The binder covers a stretch of beta strands on a VOC family protein from Pseudomonadota, where aromatic and aliphatic side chains lie among charged residues and neighboring loops. The binder is a nanobody, numbered sequentially along its chain, as is the target. All structures and binding effects here are computed predictions, not experimental measurements.

Target: MDKNNIGDMAWLDLTVDDAESVRDFYQQVIGWKSDSVSMGDYEDFVMLSPKGGDAQAGICHARGGNAELPPVWLPYFLVADIDQAVSAVEQNGGAMVTDIKSMGSDRYVIVKDPAGAHCALYYKG

Starting nanobody: QLQLVESGGGLVQAGGSMRLSCAASRNIIFYAMGWHRQAPGKQRELVAKIDGDRPNYADSVKGRFTISRDNTKNTVYLQMNSLKVEDTAVYYCAADFPYMGATYWGQGTQVTVSS

Each round edits the incumbent, the best nanobody so far.

Round 1 is D51Q+Y99V. In CDR2, D51 forms a salt bridge with target K124, while Y99 in CDR3 rests against target A10, W11, Y76 and Y122. Think of this pair as a large downgrade to predicted binding. No reliable pose emerges, perhaps because a charge pair and a broad ring disappear together.

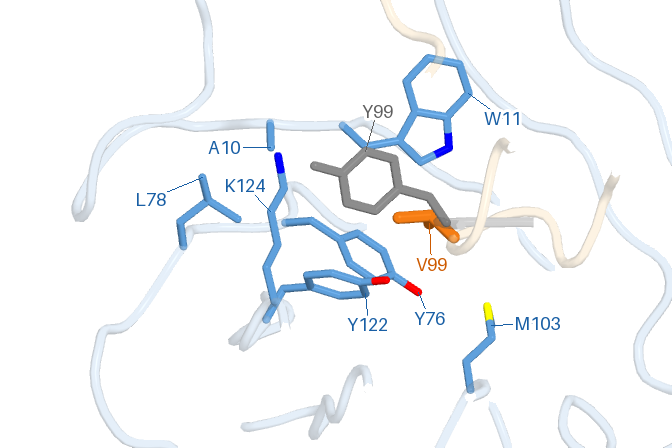
Y99V near target W11, Y76 and Y122, with the old side chain gray, the new one orange and target residues blue. Only one of the repeated predictions is pictured each time, with dashes for its possible hydrogen bonds; a bond that most other predictions lack is treated as absent in the text.

Round 2 is R26Y+N27F+F30R, all in CDR1. R26 pairs with target D35 and touches L48 and G53; N27 hydrogen-bonds to target D54; F30 contacts target K3 and A55. The variant is modelled as roughly equivalent to the incumbent, which stays. The new rings keep contact with target L48 and D54, while R30 hydrogen-bonds to the target backbone at A10 and A55, possibly offsetting the lost polar interactions.

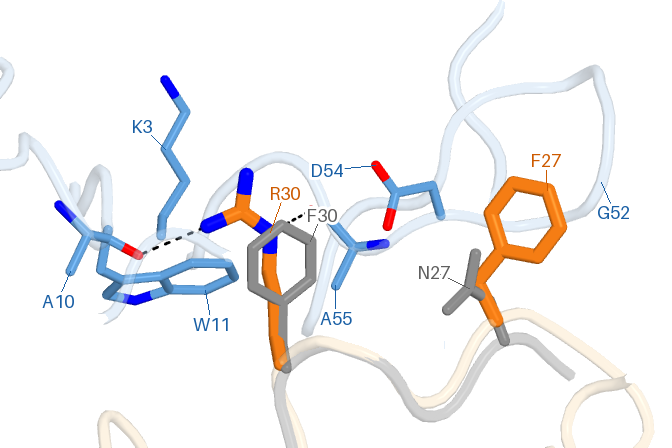
F30R and N27F with target K3, A10, D54 and A55.

Round 3 is R26S+F97Y+G101T. Besides the arginine paired with target D35, it changes two CDR3 residues: F97, against target W11 and V46, and G101, grazing target M103. Predicted affinity: sharply reduced. The nanobody cannot be placed confidently, so contacts cannot identify the cause.

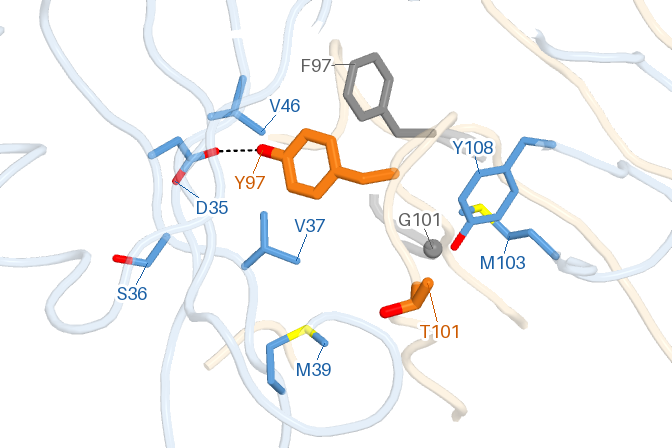
F97Y and G101T with target V37, V46 and M103.

Round 4 is R26H+P98K+Y99W. R26 bridges to target D35, P98 skims target M103, D106 and Y122, and Y99 sits among the target's aromatics. As a result of these edits, much of the predicted affinity is lost. No dependable pose results; a bulkier ring or the loss of proline's rigidity could disturb CDR3.

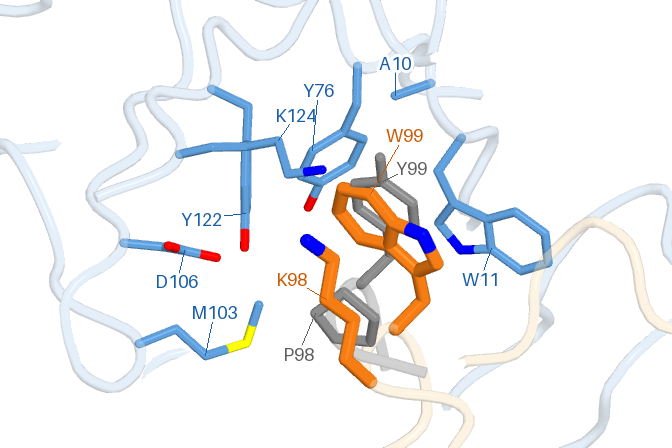
Y99W and P98K with target W11, Y76, D106 and Y122.

Round 5 is N27Y+F30Y+F97L. The old residues meet the target at D54, at K3 and A55, and at W11 and V46, respectively. Think of this set as a predicted upgrade, and the new incumbent. Those neighbors remain, with the hydrogen bond to target D54 gone and a new one joining Y30 to target K3. Binder M100 also reaches target C60. Leucine may fit its hydrophobic patch better, but no edit is isolated.

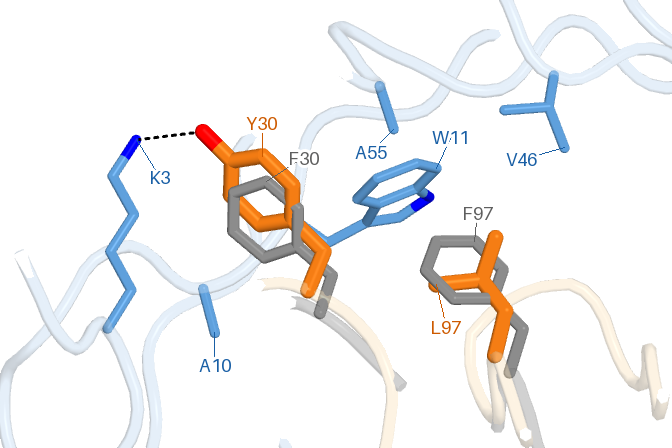
F30Y and F97L with target K3, W11, V46 and A55.

Round 6 is R26K+Y27L+Y99G. R26 pairs with target D35, Y27 leans on target D54, and Y99 now hydrogen-bonds to target K124 alongside its aromatic contacts. The variant is predicted to be a severely compromised binder. Its placement is uncertain, plausibly because glycine leaves the ring's space empty.

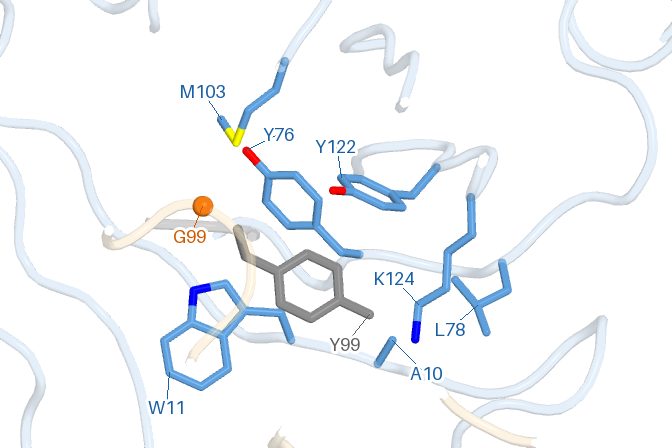
Y99G with target W11, Y76, Y122 and K124.

Round 7 is Y30E+L97W. Y30 contacts target K3 and A55, and L97 lies against target W11 and V46. Computed affinity: reduced. E30 makes only glancing contact, while W97 extends to target A55. Binder Q1 loses its backbone hydrogen bond to target D35, and R26 leaves target L48 and G53, suggesting that the larger ring nudges the nanobody aside.

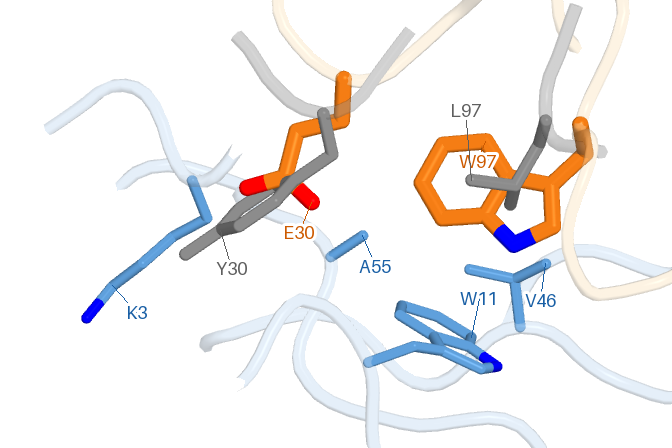
L97W and Y30E with target K3, W11, V46 and A55.

Round 8 is R26P+G52Q+L97V. R26 holds target D35, binder G52 brushes target D2 and N4, and L97 covers target W11 and V46. With these edits, a great deal of modelled affinity is lost. The pose shifts: P26 scarcely reaches target D35, Q52 finds no stable partner, and V97 moves onto target V37. Losing the salt bridge while shortening a hydrophobic side chain may let the nanobody slide.

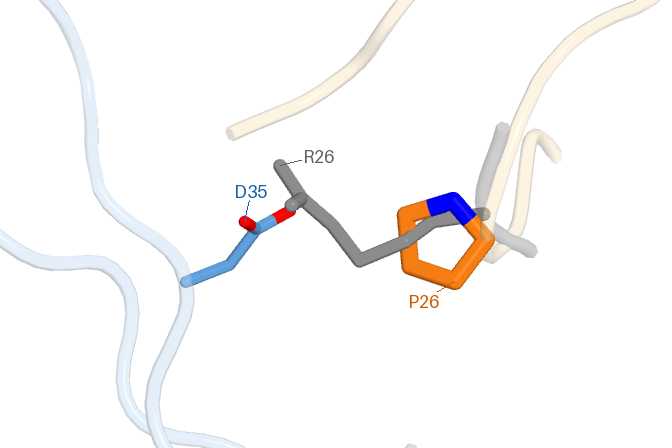
R26P near target D35, with the old binder laid onto the new pose.

Round 9 is R26Y+I29L+A102F. R26 contacts target D35, L48 and G53, I29 grazes target M1, and A102 in CDR3 sits against target V37. Think of this as a major predicted downgrade. Y26 hydrogen-bonds to target D35 and F102 still meets target V37, but M100 loses target C60. Since R26Y is tolerated in round 2, crowding at 102 is a reasonable, unproven suspect.

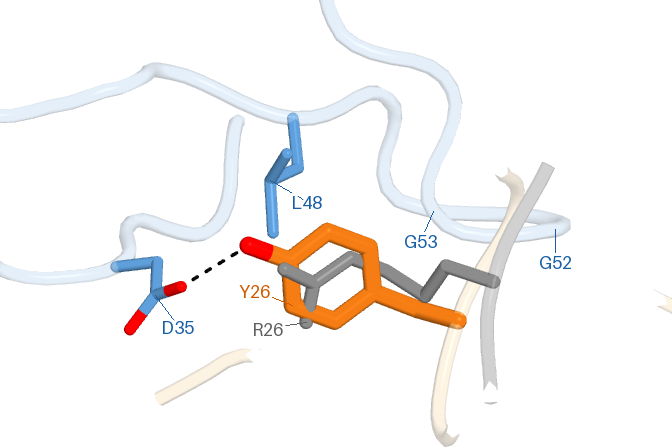
R26Y with target D35, L48 and G53.

Round 10 is Y30I+G52N+Y99L. Y30 hydrogen-bonds to target K3, binder G52 lies near target D2 and N4, and Y99 engages target W11, Y76, Y122 and K124. The variant is modelled as a much poorer binder. There is no trustworthy pose; leucine may be unable to replace tyrosine's flat face.

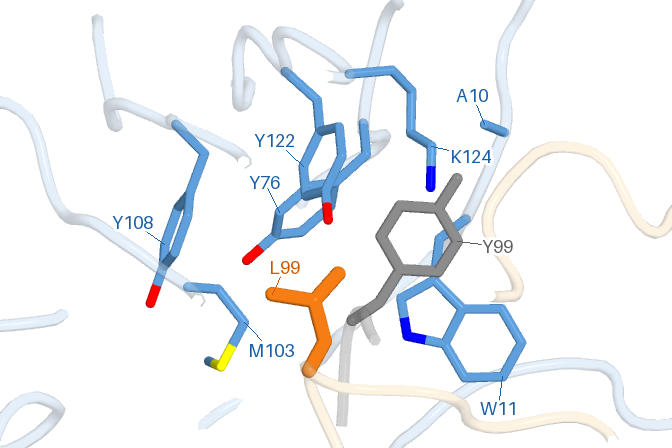
Y99L with target W11, Y76, Y108 and Y122.

Round 11 is Y30W+L97V+Y99W. Y30 touches target K3 and A55, while L97 and Y99 both touch target W11. Expected affinity: greatly reduced. No clear binding arrangement appears, perhaps because two partners of that tryptophan change size at once.

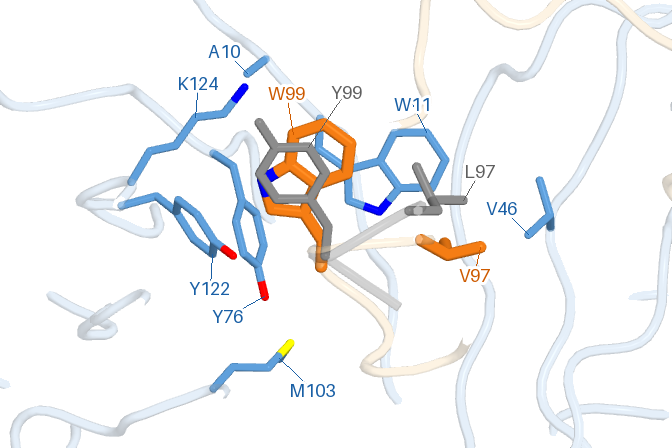
Y99W and L97V with target W11, V46, Y76 and Y122.

Round 12 is R26N+G52K+Y99L, replacing the partner of target D35, the glycine near target D2 and N4, and the ring beside target Y76. As a result, predicted affinity falls steeply. The pose is unresolved, as in round 10, which casts suspicion on the shared Y99L without isolating it.

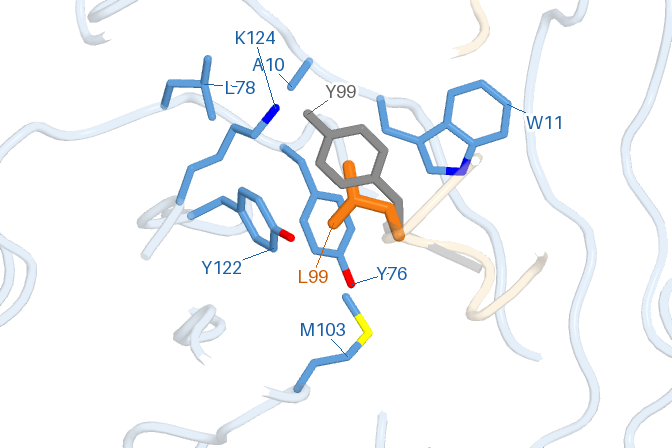
Y99L with target W11, Y76, L78 and Y122.

Round 13 is Y27N+I29D+Y99F. Y27 rests on target D54, I29 skims target M1, and Y99 hydrogen-bonds to target K124. Think of this combination as about neutral for predicted binding; the incumbent stays. N27 regains its hydrogen bond to target D54, and D29 remains peripheral. F99 loses the bond to target K124 but contacts A10, W11, Y76 and Y122, suggesting that the ring matters more than its hydroxyl.

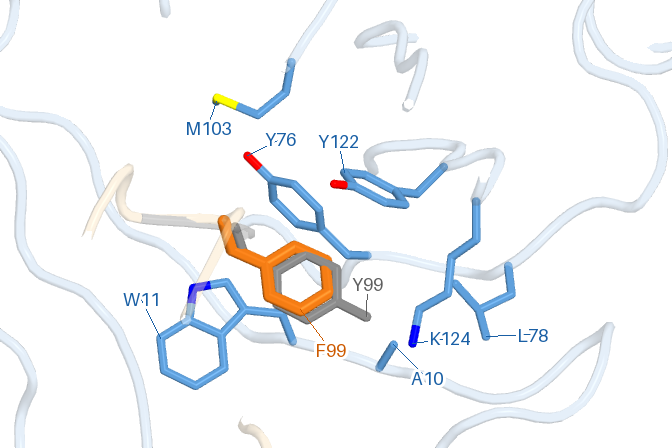
Y99F with target A10, W11, Y76, Y122 and K124.

Round 14 is Y27N+Y30L. Y27 touches target D54, and Y30 meets target K3 and A55. The variant is predicted to be an improved binder and becomes the incumbent. N27 hydrogen-bonds to target D54, while L30 trades the hydrogen bond to target K3 for contact with W11. That added hydrophobic packing may help, though both edits could contribute.

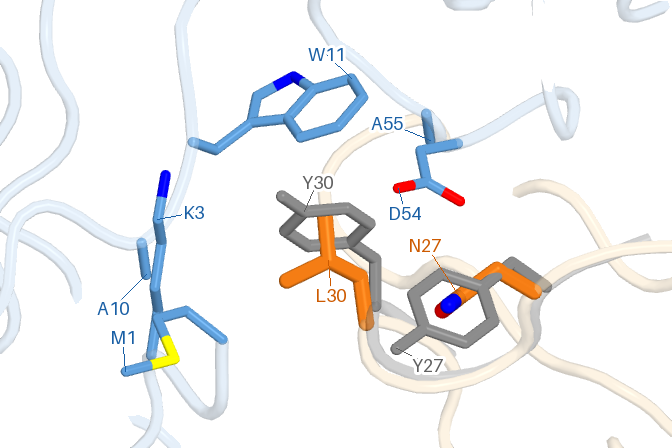
Y30L and Y27N with target K3, W11, D54 and A55.

Round 15 is I29L+L30K+Y104F. I29 now contacts target M1 and D2, L30 meets target K3, W11 and A55, and Y104 in CDR3 grazes target D35, V37 and V46. Predicted affinity: improved, so all three edits carry forward. K30 hydrogen-bonds to the backbone of target A55, which may help. However, L29 disengages, F104 stays marginal, and contacts with target N4 and C60 vanish, so the contacts explain the gain poorly.

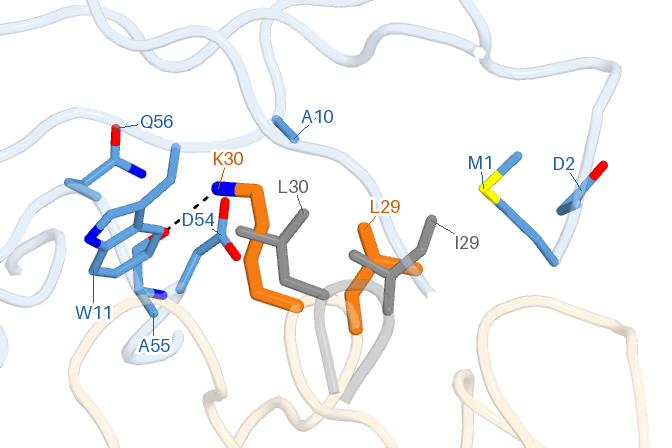
L30K and I29L with target M1, D2, W11 and A55.

Round 16 is N27Y+G101F. N27 lies against target D54, and G101 just reaches target M103. As a result of this pair, computed affinity is lost. Y27 adds a backbone hydrogen bond with target G52 and F101 presses against target M103, but R26 loses its bond to the backbone of target G53. Despite the new contacts, CDR3 may need glycine's flexibility.

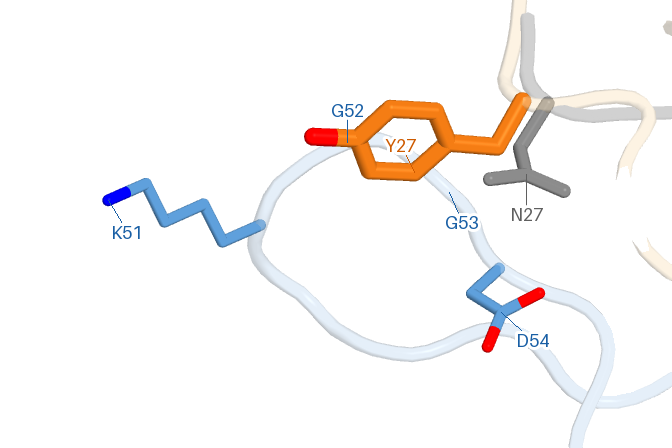
N27Y with target G52, G53 and D54.

Round 17 is P55A+Y99F+A102K. Binder P55 has no lasting target contact, Y99 hydrogen-bonds to target K124, and A102 touches target V37. Think of this set as a downgrade to modelled binding. A55 of the binder remains unengaged, F99 keeps the packing without the hydrogen bond, and K102 still meets target V37. Given round 13, a charge beside that valine seems a likelier cost than the missing hydroxyl.

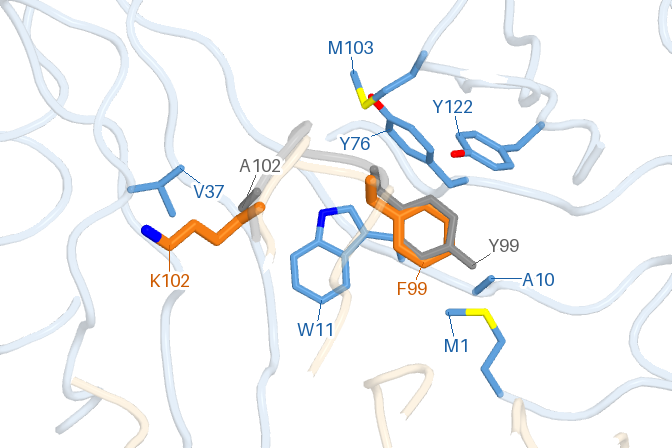
Y99F and A102K with target W11, V37, Y76 and Y122.

Round 18 is Y31F+D51S+R54Y. Y31 in CDR1 touches target A55; in CDR2, D51 pairs with target K124 and R54 contacts target M1 and D2. The variant is predicted to be a weaker binder. F31 disengages and S51 loses the salt bridge, which a new hydrogen bond from Y54 to target N4 apparently cannot repay.

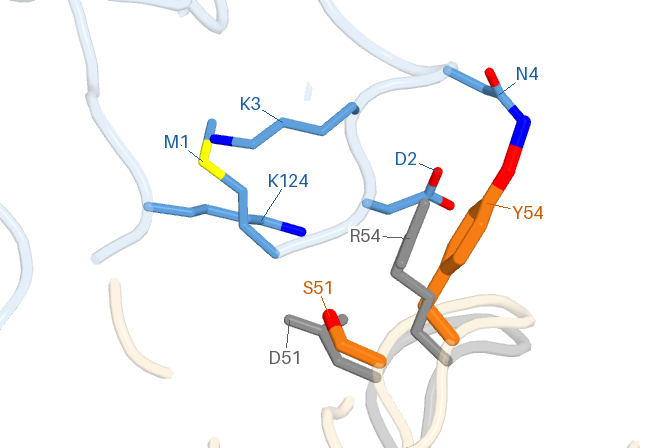
R54Y and D51S with target M1, D2, N4 and K124.

The best design overall comes from round 15 and carries I29L+F30K+F97L+Y104F relative to the start. It is predicted to bind far better than the starting nanobody, with a confidently modelled interface.

Final nanobody: QLQLVESGGGLVQAGGSMRLSCAASRNILKYAMGWHRQAPGKQRELVAKIDGDRPNYADSVKGRFTISRDNTKNTVYLQMNSLKVEDTAVYYCAADLPYMGATFWGQGTQVTVSS

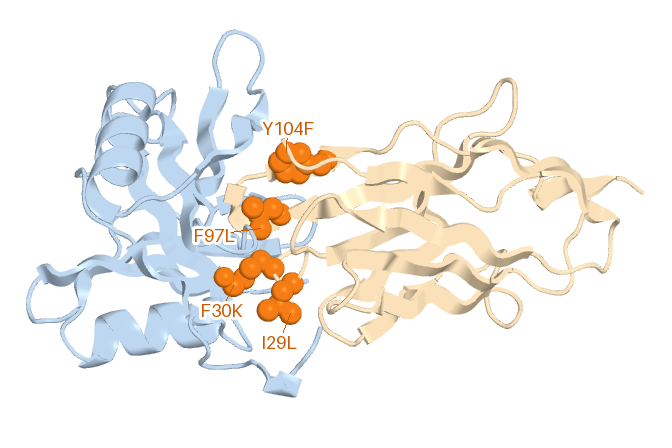
The final complex, target pale blue and binder pale orange, with side chains that differ from the start as orange spheres.

For this target, the predictions favor a hydrophobic CDR3 gathered around target W11. Binder position 99 suits tyrosine or phenylalanine against target Y76 and Y122; every variant with an aliphatic residue, glycine or tryptophan there fares much worse, though always alongside other edits. Leucine suits position 97, and the unedited M100 covers target W11, F45, V46 and G58. Small residues are preferred at binder positions 101 and 102.

Around that core, the predictions favor salt bridges from binder R26 to target D35 and from binder D51 to target K124, plus a backbone hydrogen bond from binder K30 to target A55, although position 30 accepts varied side chains. They argue against reshaping the ring at 99, adding bulk or charge beside target V37, and giving up a salt bridge without compensation.